Scientist: The target is an E2 ubiquitin-conjugating enzyme: MTSSSATARKTLSKIACNRLQKELVEWQVNPPAGFKHKVTDNLQRWVIEVNGAAGTLYANETYQLQVDFPEHYPMEAPQVIFLPPAPLHPHIYSNGHICLDILYDSWSPAMTVGSICISILSMLSSSTVKQRPADNDRYVKNCRNGRSPKETRWWFHDDKV

The starting minibinder has 68 residues: SESERERLAREIMELEDDIMMTKMLLMILKKKREEEGKGESGLEKQLKEFLKEYKEELAEVKRELAAQ

Backbone model:
Amino acid sequence: MTSSSATARKTLSKIACNRLQKELVEWQVNPPAGFKHKVTDNLQRWVIEVNGAAGTLYANETYQLQVDFPEHYPMEAPQVIFLPPAPLHPHIYSNGHICLDILYDSWSPAMTVGSICISILSMLSSSTVKQRPADNDRYVKNCRNGRSPKETRWWFHDDKV
Amino acid sequence: SESERERLAREIMELEDDIMMTKMLLMILKKKREEEGKGESGLEKQLKEFLKEYKEELAEVKRELAAQ
Repeated sequence: MTSSSATARKTLSKIACNRLQKELVEWQVNPPAGFKHKVTDNLQRWVIEVNGAAGTLYANETYQLQVDFPEHYPMEAPQVIFLPPAPLHPHIYSNGHICLDILYDSWSPAMTVGSICISILSMLSSSTVKQRPADNDRYVKNCRNGRSPKETRWWFHDDKV
Repeated sequence: SESERERLAREIMELEDDIMMTKMLLMILKKKREEEGKGESGLEKQLKEFLKEYKEELAEVKRELAAQ
């Protein structure tokens, strides 16, 4: 007699639900090396354990990503952040936000959670230093004032060299 | 009309595919959590609600097609 909760059924489009279920099956059967999906309360939020690659500054370190999917995934990029504590990296802010173009301007619907994870691990593995972005304090302060990663994307790229 | 029948038939096929996918995912998750000695997750509960909704939608579309 009772119907399903309205809030439960309206967080993902049918396309997003189908895509995420297919991706999750793949993650159960053949997860990308160095990553583990941790079961959560719903399909809209994934938590992924990330193991730093051997021979990098992050060897033997484990971090967690939180991935929140919008209603129209994969046409819109998911929000991807590190849960505390975030790795020290020139493109990772202390609040866990990640300066990586595929999460914003270079997103493509052909990308998957797996390809996002591999790109993030590649970014980590390529660093020669463990430090925050130069604008970390300003960026984090602006986020408390209501700005999102998408709204401040241009603030944290540094390609003047 | 024939185009309406074709639309409803396509919708039925899509719902049957959705049901099959959701059942497969539930089976995989159940097996893994039982190997870990864990109880049912919130994700599994959500997928069971999706499955219920898909089955209800399928029954409705089948009734609509039969009425054509």

Where do they meet?

Colleague: All structures and outcomes here are model predictions, not measurements. Two binder helices lie against the target helix carrying Lys14, Asn18, Gln21, Val25 and Gln28. The binder's second helix also meets the target loop from Val39 to Gln44.

Scientist: The first design combines Asp18Trp, Thr22Leu and Leu47Asn in the binder. What do the original residues do?

Colleague: Asp18 forms a salt bridge with target Lys14 and a hydrogen bond with target Asn18. Thr22 hydrogen-bonds to target Gln21, which binder Leu47 also contacts. The combination is predicted to be severely damaging. No reliable pose emerges, and no single swap can be blamed.

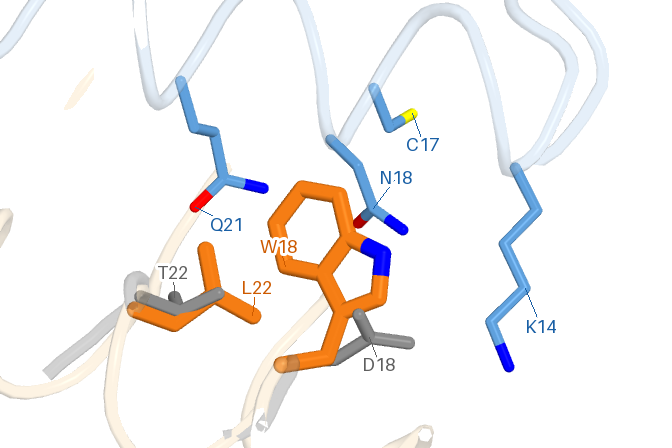
Asp18Trp and Thr22Leu overlaid on the earlier pose, with old side chains gray, new ones orange, and target Lys14, Cys17, Asn18 and Gln21 blue. These views use one predicted model apiece and draw its polar contacts as dashes; the text goes by what most predictions agree on, which may be fewer bonds.

Scientist: Back at the start, what about Thr22Gln with Lys32Asn?

Colleague: Thr22 bonds to target Gln21, while Lys32 only grazes target Gln28. The pair is expected to enhance affinity, giving the best design so far. Gln22 rests against target Gln21, Asn32 hydrogen-bonds to target Gln28, and binder Tyr54 gains contact with target Lys14 and Asn18. Either swap could be responsible.

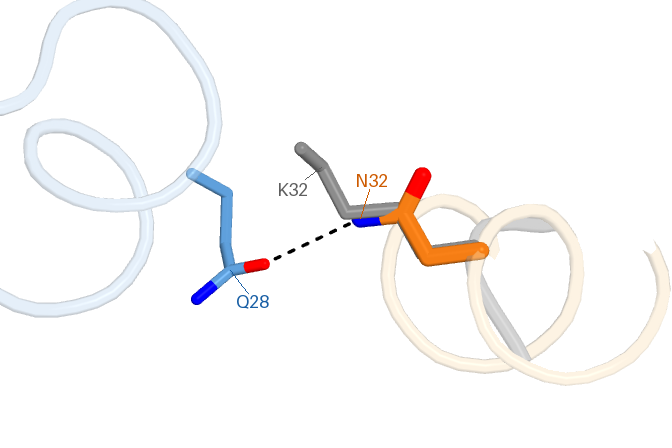
Lys32Asn beside target Gln28.

Scientist: Keeping those, suppose we add Ser41His and Glu49His.

Colleague: Ser41 brushes target Val39 and Thr40, and Glu49 brushes target Ser5. These swaps are expected to hurt, so both are dropped. His41 leans on target Val39 and His49 finds no lasting partner, which leaves the loss unexplained.

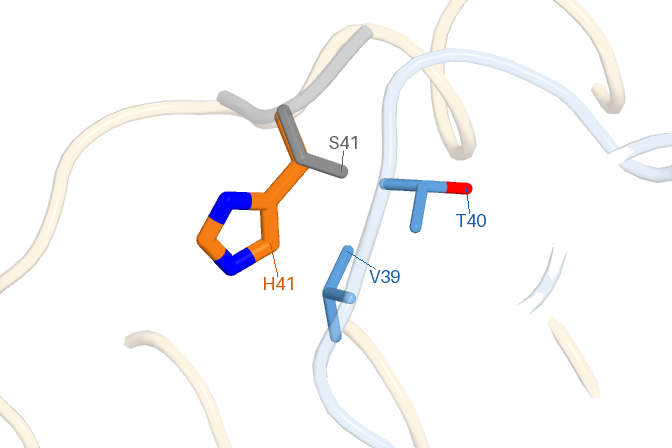
Ser41His near target Val39 and Thr40.

Scientist: And Asn32Leu?

Colleague: Asn32 hydrogen-bonds to target Gln28. Leucine is predicted to destabilize the complex greatly, leaving no dependable pose. Its side chain cannot hydrogen-bond to that amide, which probably matters. Asn32 stays.

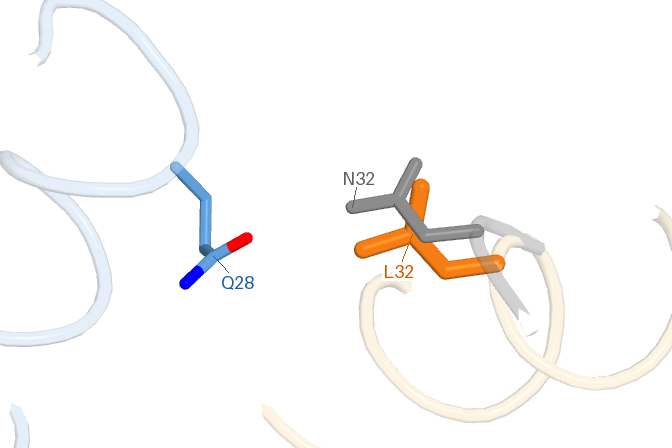
Asn32Leu with target Gln28.

Scientist: What does Gly42Arg do?

Colleague: Gly42, early in the second helix, skims target Thr40 and Asp41. The swap is predicted to diminish binding and is discarded. Arginine gains a salt bridge with target Asp41, but binder Leu43 loses its backbone hydrogen bond to target Thr40. Close backbone pairing may outweigh the added charge pair.

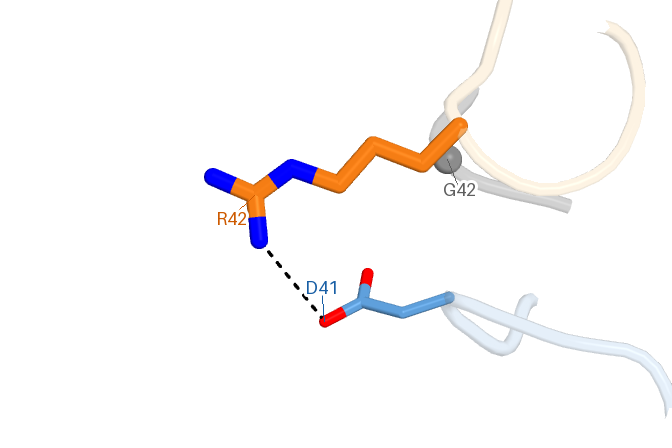
Gly42Arg beside target Asp41.

Scientist: How about Asp18Asn?

Colleague: In the best design so far, Asp18 hydrogen-bonds to target Asn18. The amide is expected to reduce affinity, so aspartate remains. The new side chain touches target Asn18 without that bond, while binder Gln22 gains one to target Gln21. These contacts don't settle the cause.

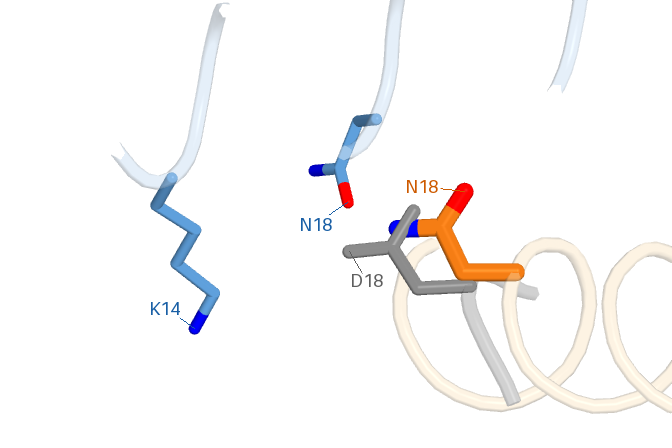
Asp18Asn with target Lys14 and Asn18.

Scientist: What happens with Leu51His?

Colleague: Leu51, in the second helix, has no persistent target contact. Histidine is predicted to be advantageous and is carried forward. It has no steady contact either, but binder Asp18 gains a salt bridge to target Lys22, and binder Gln22 a hydrogen bond to target Gln21. Binder Met24 leaves target Val25. The effect looks indirect, perhaps a shift in how the helices sit.

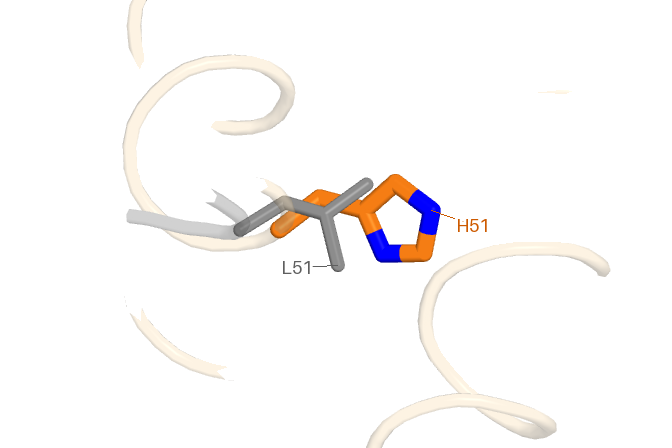
Leu51His, with no target residue near enough to draw.

Scientist: Then Met20Glu, Asn32Lys and Phe50Ile together?

Colleague: Met20 has no stable target partner, Asn32 bonds to target Gln28, and Phe50 lies against target Cys17 and Leu43. This design is predicted to boost binding and becomes the best design so far. Lys32 hydrogen-bonds to both the side chain and backbone of target Gln28. Ile50 fits against target Ala8, Arg9 and Cys17, and binder Gln46 and Glu53 also reach target Ala8, though the bridge to target Lys22 disappears. The smaller isoleucine may let that loop approach, but no swap is isolated.

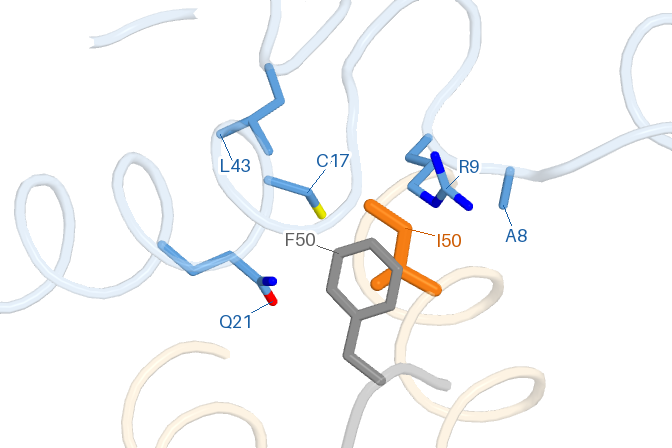
Phe50Ile among target Ala8, Arg9, Cys17, Gln21 and Leu43.

Scientist: From there, consider Lys32Gln, Gly42Lys and Gln46Met.

Colleague: Lys32 holds target Gln28, and Gly42 skims target Thr40 and Asp41. Gln46 contacts target Asn42 and hydrogen-bonds to target Gln44 and the backbones of target Ala8 and Leu43. The trio is expected to hurt badly and is set aside. Met46 offers only packing, Gln32 keeps just the side-chain bond, and Lys42 touches target Asp41. Bonds to target Gln21 and Thr40 also vanish. The combined loss of hydrogen bonds is a plausible cause.

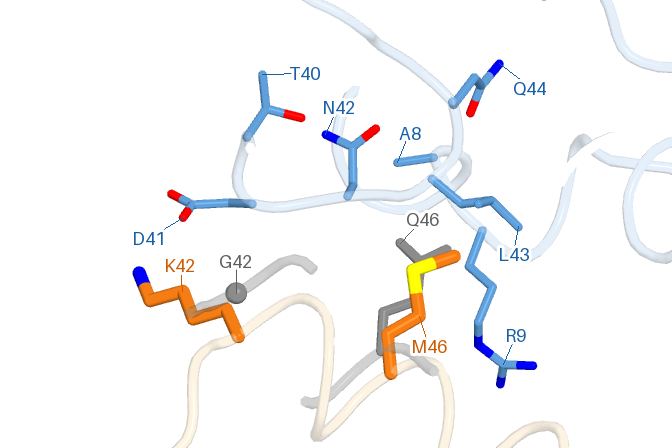
Gln46Met and Gly42Lys with target Ala8, Arg9 and Thr40 through Gln44.

Scientist: What about Leu25Arg?

Colleague: Leu25 nestles against target Gln21, Leu24 and Val25. Arginine is predicted to be highly damaging, with no trustworthy pose. Burying a charge on this largely nonpolar patch is probably costly, so leucine stays.

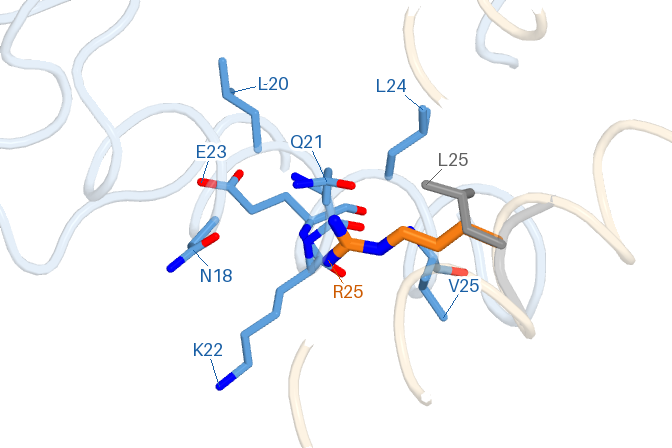
Leu25Arg overlaid on the earlier pose, near target Gln21, Leu24 and Val25.

Scientist: And Gln46Arg alone?

Colleague: Gln46 links target Ala8 with the target's Asn42 to Gln44 stretch. The swap is expected to reduce affinity sharply and is rejected. Arginine merely grazes target Ala8, binder Leu43 loses its backbone bond to target Asp41, and binder Ile50 leaves target Ala8 and Arg9. Glutamine's compact amide, both donor and acceptor, seems suited to joining these loops.

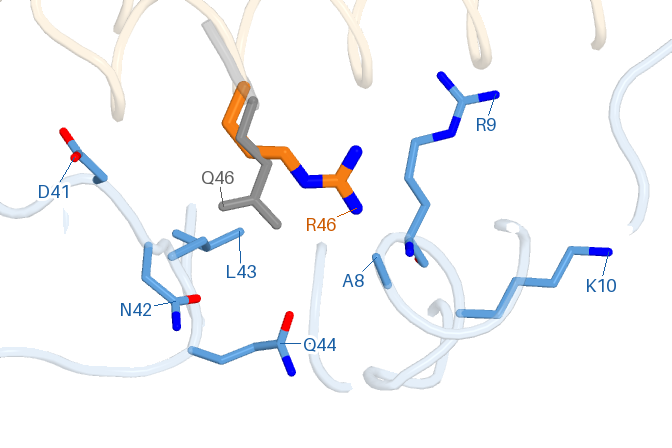
Gln46Arg with target Ala8 through Lys10 and Asp41 through Gln44.

Scientist: How does Asp18Ile fare?

Colleague: Asp18 still hydrogen-bonds to target Asn18. Isoleucine is predicted to be tolerated, with no clear gain, so it isn't adopted. It rests on target Asn18, while binder contacts with target Ala8 lapse. Apparently neither the charge nor the bond is essential, though why asparagine fares worse in its earlier background is unclear.

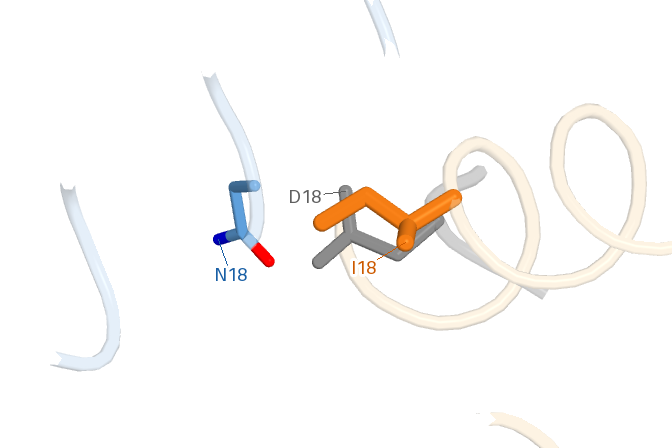
Asp18Ile beside target Asn18.

Scientist: And Lys32Leu?

Colleague: Lys32 bonds to the backbone and side chain of target Gln28. The swap is predicted to diminish binding, so lysine remains. Leucine hardly reaches that glutamine, and contacts with target Ala8 are lost. As with Asn32Leu, the position seems to want a hydrogen-bond donor.

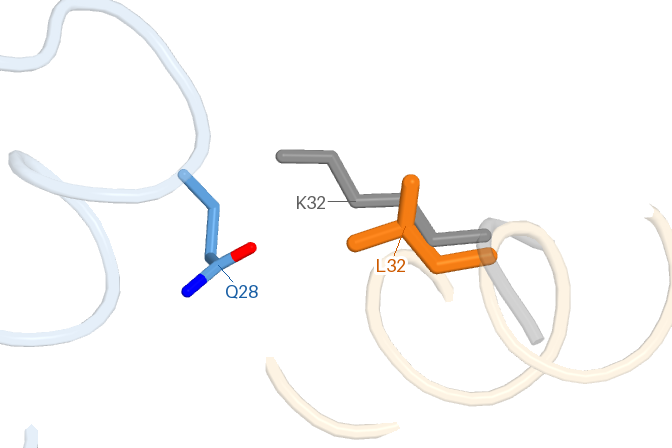
Lys32Leu near target Gln28.

Scientist: What about Gly42Ala?

Colleague: Gly42 lightly touches target Thr40 and Asp41. Alanine is predicted to destabilize the complex and is dropped. It contacts target Asp41, but binder Leu43 loses target Val39 and its bond to target Thr40. Binder Gln46 releases target Ala8, although binder Glu53 gains a salt bridge to target Arg9. Even a methyl group appears to crowd the backbone pairing.

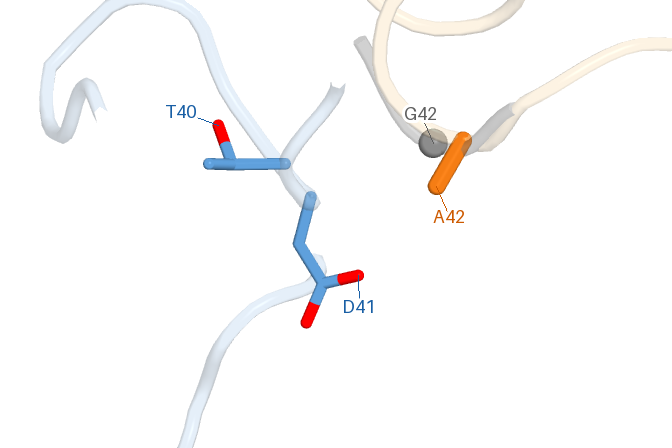
Gly42Ala with target Thr40 and Asp41.

Scientist: Suppose we combine Asp18Tyr, Gly42Ile and Leu47Tyr.

Colleague: Asp18 bonds to target Asn18, Gly42 borders target Thr40 and Asp41, and Leu47 sits against target Gln21 and Leu43. The set is expected to hurt severely and is discarded, with no credible pose. Crowding at position 42 would fit the other designs, but either tyrosine may contribute.

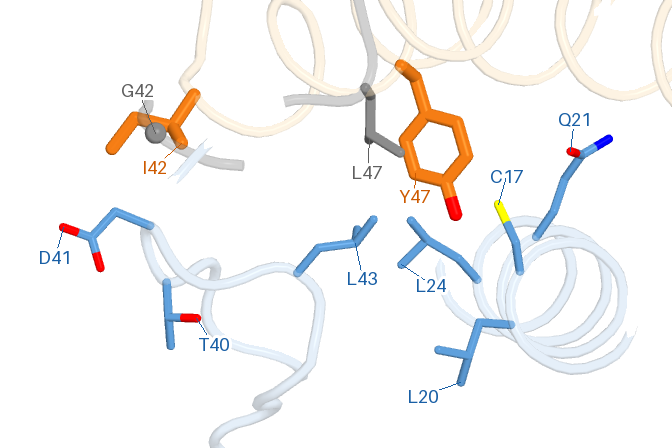
Leu47Tyr and Gly42Ile near target Cys17, Gln21, Thr40, Asp41 and Leu43.

Scientist: And Gln22Arg?

Colleague: Gln22 both lies against and hydrogen-bonds to target Gln21. Arginine is predicted to diminish binding greatly. It keeps a hydrogen bond but loses the packing. Bonds to the backbones of target Gln28 and Ala8 disappear too, despite a new bridge from binder Glu53 to target Arg9. The longer, charged side chain may displace the binder.

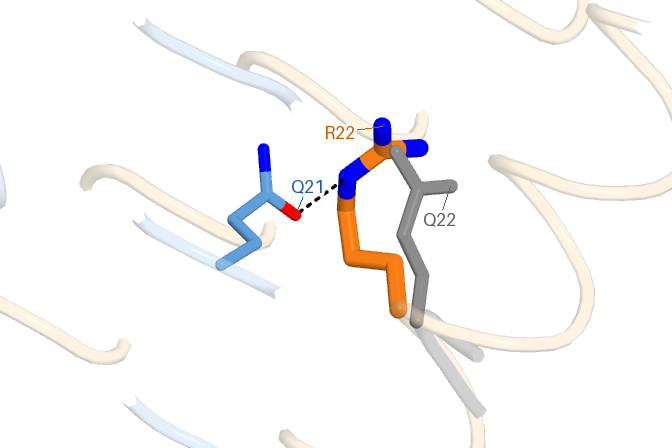
Gln22Arg beside target Gln21.

Scientist: Which design is best overall?

Colleague: The one carrying Met20Glu, Thr22Gln, Phe50Ile and Leu51His, with position 32 back at lysine. It is expected to enhance affinity greatly over the start: SESERERLAREIMELEDDIEMQKMLLMILKKKREEEGKGESGLEKQLKEIHKEYKEELAEVKRELAAQ

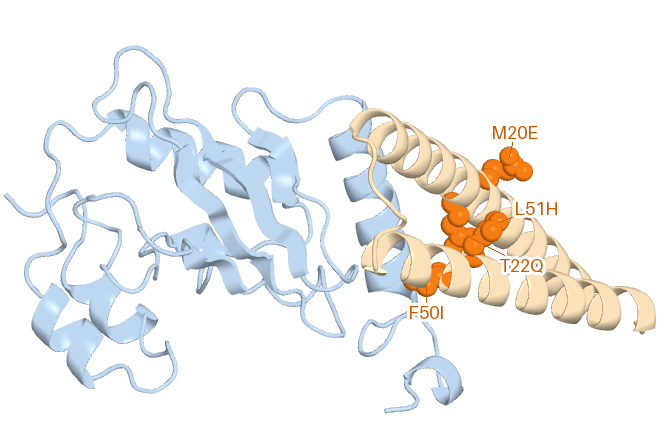
The final complex, with the target pale blue, the binder pale orange, and side chains differing from the start as orange spheres.

Scientist: So what does this target want from a binder?

Colleague: On the binder's first helix, the predictions favor nonpolar Leu25, alongside Met21, against the target's Gln21 to Val25 patch. They also favor glutamine at 22 and a donor, lysine or asparagine, at 32 for target Gln28. Position 18 accepts aspartate or isoleucine.

On the second helix, they favor glycine at 42, where neighboring Leu43 pairs with the target backbone, and glutamine at 46 to join the target loops. Leu47, Ile50 and Tyr54 supply packing, and His51 seems to help indirectly. They disfavor arginine at 22, 25 or 46, leucine at 32, and added bulk at 42, even when it brings a salt bridge.